# Shaping a nanobody against an acyl carrier protein

A lone arginine stands out at this site, a positive charge on a largely helical surface of leucines and acidic side chains. The target is an acyl carrier protein from Streptosporangiales, and the binder is a nanobody. All structures and binding effects here come from computation, not measurement.

Target sequence: MSGPVDVERVVHQIICDILGQTPDELGTEQPLAAHGWDSLASLEGLAVLESELGVALDLRAFHAAHTVRQMADLVAGELTLKANTR

Starting nanobody: QVQLQESGGGLVQAGGSLRLSCAASGNIYSDDVMGWYRQAPGKEREFVAGIDWDGKTRYADSVKGRFTISRDNAKNTVYLQMNSLKPEDTAVYYCAVLRLIPDDDDDPSRYWGQGTQVTVSS

The two are predicted to dock like this:
Amino acid sequence: MSGPVDVERVVHQIICDILGQTPDELGTEQPLAAHGWDSLASLEGLAVLESELGVALDLRAFHAAHTVRQMADLVAGELTLKANTR
Amino acid sequence: QVQLQESGGGLVQAGGSLRLSCAASGNIYSDDVMGWYRQAPGKEREFVAGIDWDGKTRYADSVKGRFTISRDNAKNTVYLQMNSLKPEDTAVYYCAVLRLIPDDDDDPSRYWGQGTQVTVSS
């Protein structure tokens, strides 16, 4: 089953690519810091997510996210705002 | 308050090299991260390289092994050595400071330079 966009699945794959890990190695509710996520990964991750998904994310909120699920929630929230400001 | 000034861009043949510099004025904190982004015509701005205060670096896959970021903390200056340049590297290159810990709630999280053009001819 899929909707028009599965934000969590897309974000999950992007974050895995940045960390050089597979989705099997990094679960969406596992702590990113334990998988090597740091401030530099946040720089890259923010840029990739913004360009791939067409959103503007708050850097500090993004860096404060502990898991893929939390990052995906931020992106989904921005996609909802983008749709509503038309 | 941070201002960024890029220099070193230009026209170069494929396989050539350029060195970009970015001088920062104002307060740069040890928690700030500095880096380079680029934007080609009709494309979104993309991450190129980043460096923290301790000299730890990160690169986009497309530039690994060809580009080297470095910094001189005494001069508040960041450099990007670009070797083995390809036409795909043609873009405006932007220096950035990303401030993860603000002075106050109104402190911007991102500071951008004006950009310097890099053009790689085949």

Numbering runs sequentially along each chain, without an antibody scheme. Target residues are marked as such, and all others are the binder's. Each round is compared with the parent sequence, the best design so far.

## The CDR2 and CDR3 contacts

Q: In round 1, what do I51→L and K56→R in CDR2 do alongside R99→K in CDR3?

A: Predicted affinity falls, so the edits are dropped. R56 keeps the charge of K56 but loses its salt bridge to target D38, and K99 loses a backbone hydrogen bond to target R60. Position 51 stays peripheral. Either lost bond may contribute.

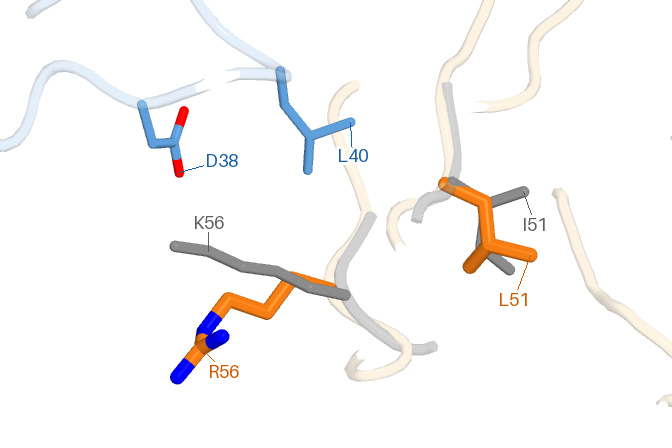
K56→R and I51→L near target D38 and L40, with old side chains gray, new ones orange and target residues blue. Only one of the repeated predictions is pictured each time, with dashes for its possible hydrogen bonds; the text counts only contacts that most of the models share.

Q: How does round 2 fare with R58→G in CDR2 and D104→S and S109→T in CDR3?

A: Predicted affinity falls sharply, and no reliable pose emerges. In the parent sequence, R58 bonds to the backbone of target I18, lies against target L40 and A41, and pairs with target E44. Glycine has no side chain to do this, but S109, against target L59 and R60, changes too, so the cause is uncertain.

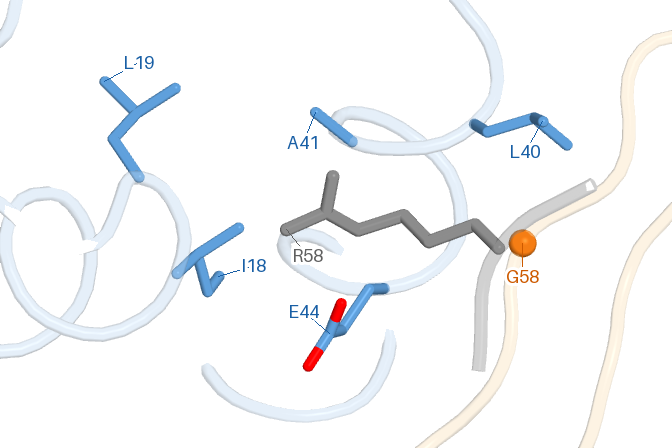
R58→G beside target I18, L19, L40, A41 and E44.

Q: Round 3 combines T57→N in CDR2 with R99→D and R110→F in CDR3. What happens?

A: Predicted affinity falls. F110 rests on target L59 but cannot reproduce arginine's salt bridge to target E50 or its hydrogen bond to the backbone of target L57. D99 lets go of target R60, as do P102 and D107. New packing elsewhere apparently fails to compensate.

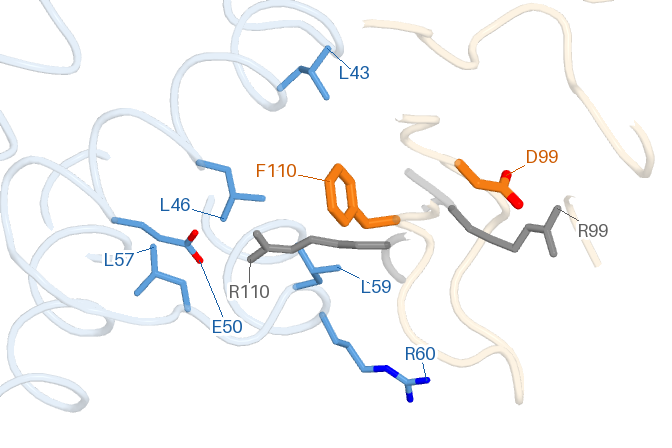
R110→F and R99→D with target L43, L46, E50, L57, L59 and R60.

## Around target S39, L40 and L43

Q: What follows in round 4 from D31→S and V33→S in CDR1, plus I101→S in CDR3?

A: Predicted affinity rises, and all three edits enter the parent sequence. Small, polar S33 meets target S39, where valine met target L43. L98 and L100 leave target L59, the former for target S42 and L46, the latter for target F62. S31 and S101 make little or no contact, though no edit can be credited alone.

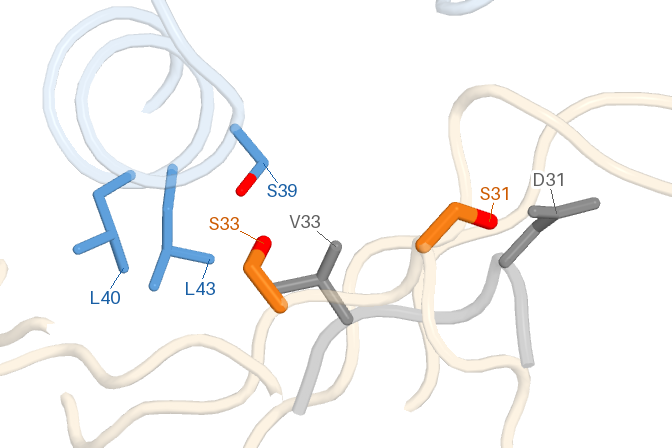
V33→S and D31→S near target S39, L40 and L43.

Q: Round 5 tries S33→V, R58→G and, in CDR3, D106→S. Where does that lead?

A: Predicted affinity holds about level, and the parent sequence stays. G58 gives up the bonds to target I18 and E44, while V33 spreads across target S39, L40 and L43. Position 106 remains marginal. Valine's packing may offset the loss; either way, R58 is dispensable in this combination.

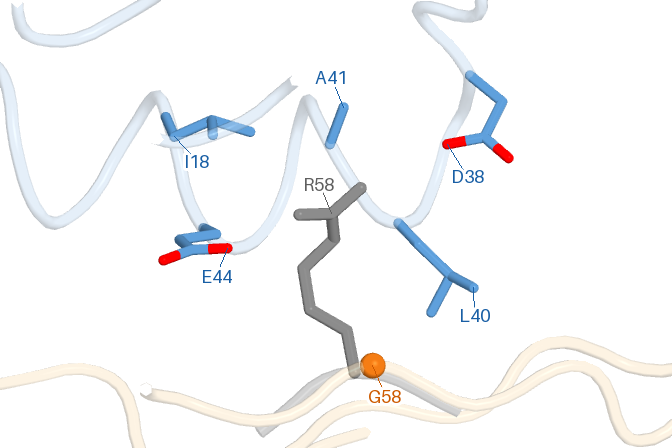
R58→G with target I18, D38, L40, A41 and E44.

Q: What about round 6, with M34→L in CDR1, K56→G and S101→D?

A: There is little change in predicted affinity, and nothing is kept. Glycine removes the salt bridge to target D38, while S33 gains contact with target L43. Positions 34 and 101 only graze the target before and after. Losing this bridge thus seems an incomplete explanation for round 1.

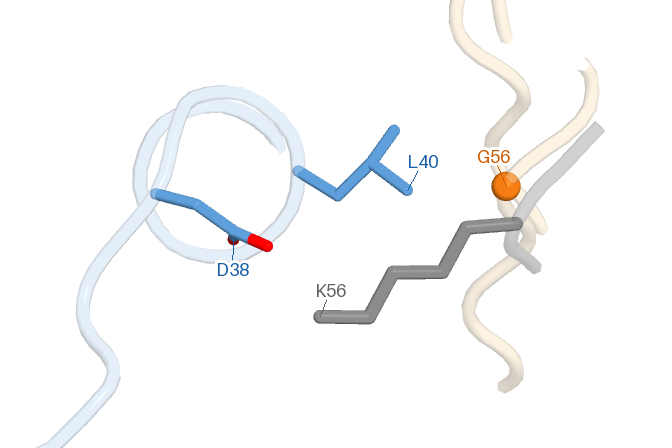
K56→G beside target D38 and L40.

## CDR3 and target R60

Q: How do M34→T and, in CDR3, D107→E perform in round 7?

A: Predicted affinity rises, and both carry forward. The longer E107 loses aspartate's salt bridge to target R60, and T34 stays at the fringe of target L43. S33 gains packing with target L43 as Y37 loses it, and R58 trades packing on target A41 for target I18. These contacts do not readily explain the gain.

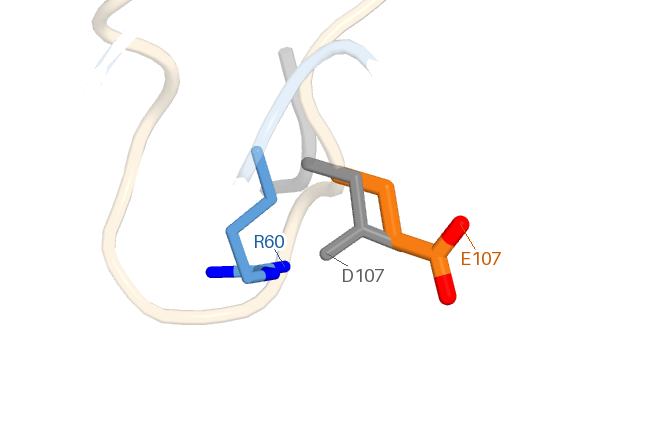
D107→E beside target R60.

Q: Round 8 brings S33→I and K56→R together with P108→D and R110→F in CDR3. What results?

A: Predicted affinity falls steeply. The salt bridges from position 56 to target D38 and from 110 to target E50 both vanish. D108 keeps proline's contact with target R60 but not target L59, and I33 meets target S39 instead of target L43. Losing both acid partners without replacement may outweigh F110's hydrophobic contacts.

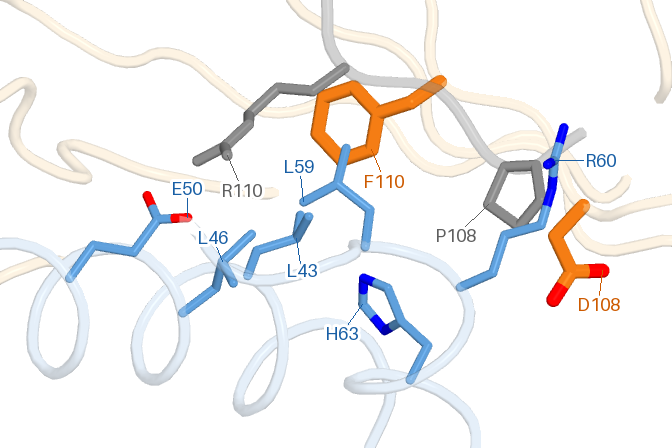
R110→F and P108→D with target L43, L46, E50, L59, R60 and H63.

Q: In round 9, what comes of D52→R and K56→Q in CDR2, with P108→V and R110→S?

A: Predicted affinity rises, and all four join the parent sequence. The pose shifts. R52 reverses a negative charge and pairs with target D38, while Q56 lies against target L40. V108 contacts target R60 and H63, and S110 hydrogen-bonds to the backbone of target R60.

Framework R45 takes over the bridge to target E50, S33 bonds to target S39, and R58 leaves target I18. Unlike in round 8, both acids find new partners, which plausibly helps.

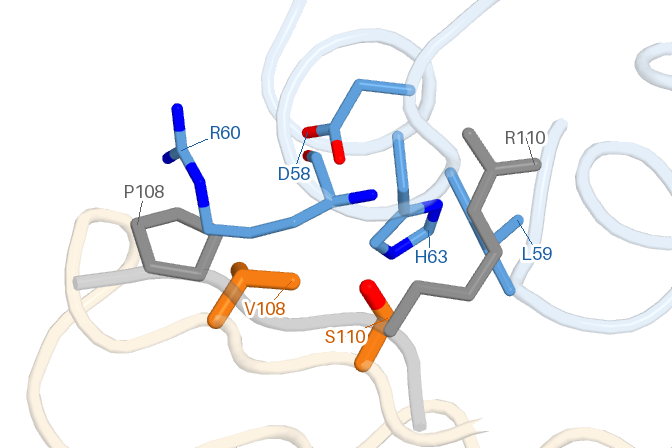
R110→S and P108→V near target D58, L59, R60 and H63, with the old binder laid onto the new pose.

## Around target D38 and E44

Q: What do S33→N, R58→K and V108→I do in round 10?

A: Predicted affinity falls a long way, with no dependable pose. The edits are chemically modest, but each alters a contact: S33 with target S39, R58 with target E44, and V108 with target R60 and H63. Shape may matter as well as charge, though the culprit is unknown.

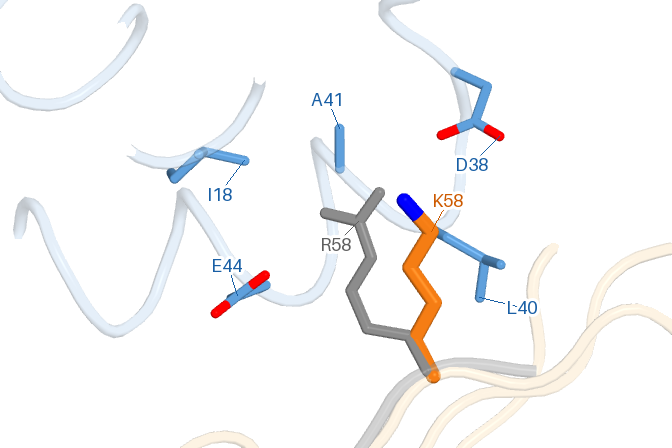
R58→K laid onto the earlier pose, near target I18, D38, L40, A41 and E44.

Q: Round 11 pairs G35→P in CDR1 with R52→K. How does it compare?

A: A large fall in predicted affinity follows. K52 still touches target L40 but loses the bridge to target D38. P35 presses closer to target L43, and S110 loses its bond to target R60. Lysine's shorter reach or proline's backbone constraint could be responsible.

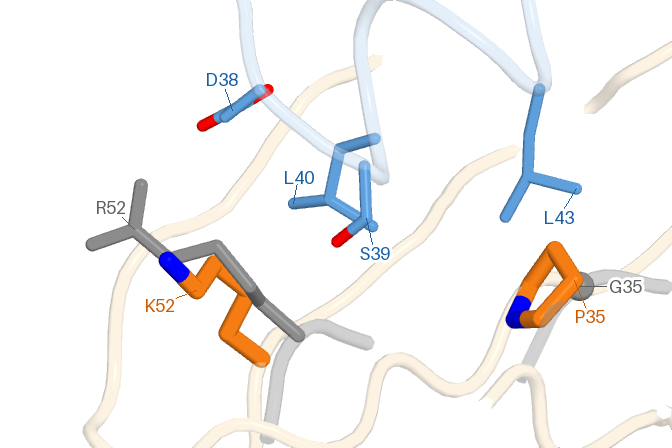
R52→K and G35→P with target D38, S39, L40 and L43.

## From target S39 across to target L59 and H63

Q: What is the effect in round 12 of R58→F with L98→E in CDR3?

A: Predicted affinity falls heavily, and the binder cannot be placed with confidence. Phenylalanine cannot form R58's bridge to target E44. Glutamate puts a charge where L98 nestles against target S39, L59 and H63. Either could be costly.

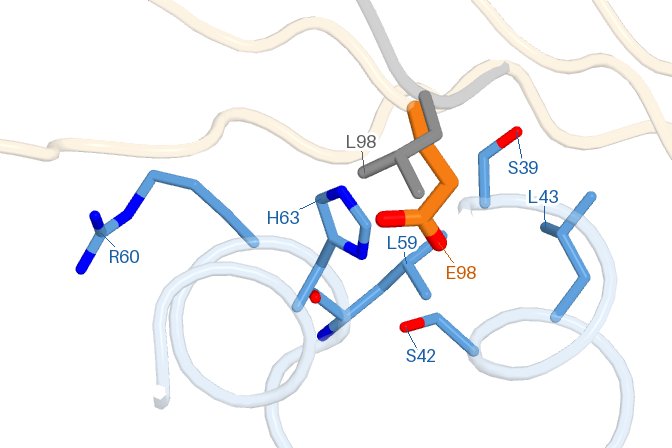
L98→E laid onto the earlier pose, among target S39, S42, L43, L59, R60 and H63.

Q: Round 13 makes S33→G and S109→Q. What changes?

A: Predicted affinity is essentially unchanged, so the parent sequence stands. Glycine loses the hydroxyl that bonds to target S39, and position 109 only skims target R60 either way. That hydrogen bond appears to be optional.

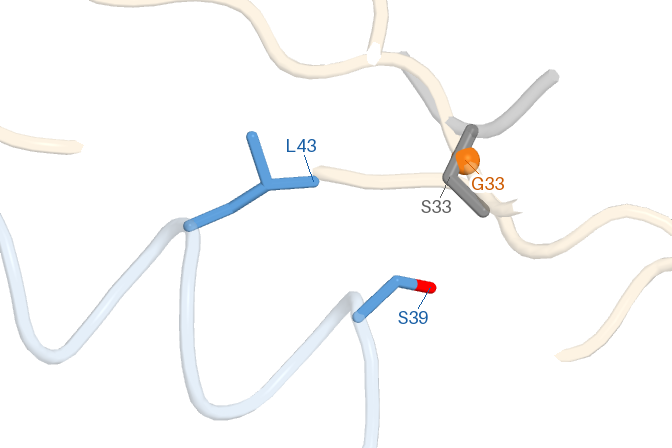
S33→G near target S39 and L43.

Q: How do T34→A and, in CDR3, L100→Y fare in round 14?

A: Predicted affinity falls. Y100 packs against target H63 and hydrogen-bonds to it, where leucine hardly reached, and position 34 stays marginal. The contacts leave this fall unexplained.

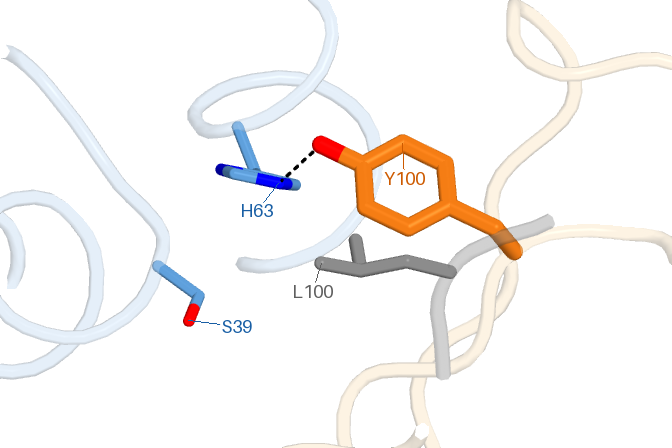
L100→Y beside target S39 and H63.

Q: In round 15, what do L98→I and S110→T produce?

A: Predicted affinity falls markedly. I98 keeps target L59 and H63 but exchanges target S39 for target L43. T110 loses the bond to the backbone of target R60, and framework W112 leaves target L46. Both new side chains branch near the backbone, which may disturb a close fit.

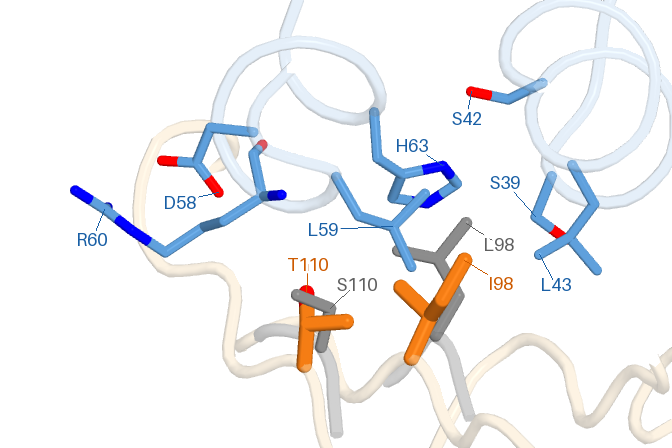
L98→I and S110→T with target S39, S42, L43, D58, L59, R60 and H63.

Q: Round 16 combines I51→W, R52→H and L98→I. What happens?

A: Predicted affinity falls greatly, leaving no trustworthy pose. Histidine, shorter and mostly neutral, is unlikely to preserve the bridge to target D38. Tryptophan adds bulk at a position that scarcely met target L40, and I98 again reshapes a packing residue. Their effects cannot be separated.

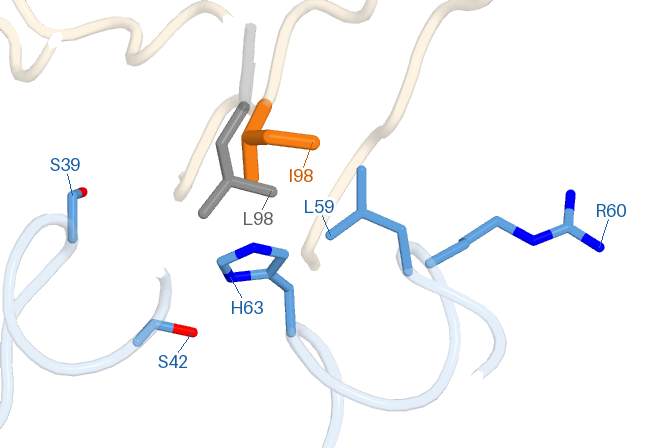
L98→I near target S39, S42, L59, R60 and H63.

## The whole interface

The best design comes from round 9, with predicted affinity far above the start and a confidently modelled interface. It carries D31→S, V33→S, M34→T, D52→R, K56→Q, I101→S, D107→E, P108→V and R110→S.

Final nanobody: QVQLQESGGGLVQAGGSLRLSCAASGNIYSSDSTGWYRQAPGKEREFVAGIRWDGQTRYADSVKGRFTISRDNAKNTVYLQMNSLKPEDTAVYYCAVLRLSPDDDDEVSSYWGQGTQVTVSS

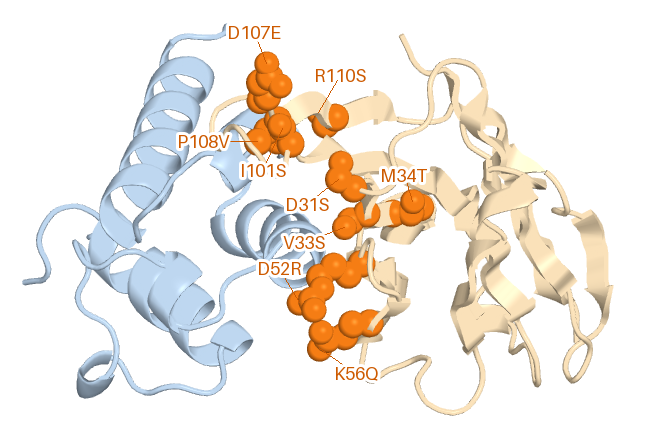
The final complex, with the target pale blue, the binder pale orange and side chains that differ from the start as orange spheres.

The predictions favor positive partners for the target's acids: R52 for target D38, R58 for target E44 and R45 for target E50, although one earlier combination tolerates losing R58. Between them, they favor hydrophobic cover, with framework Y37, F47 and W112 over target L43, L46 and L59, and leucine at 98 against target L59 and H63. Near target R60, the favored pose uses valine at 108 and a small hydrogen-bonding serine at 110. Position 33 accepts serine or glycine.

The predictions disfavor combinations containing lysine or histidine at 52, arginine at 56, lysine or phenylalanine at 58, proline at 35, isoleucine or glutamate at 98, and phenylalanine or threonine at 110. None is tested alone, but together they suggest avoiding swaps that keep a side chain's general chemistry while losing its reach or shape.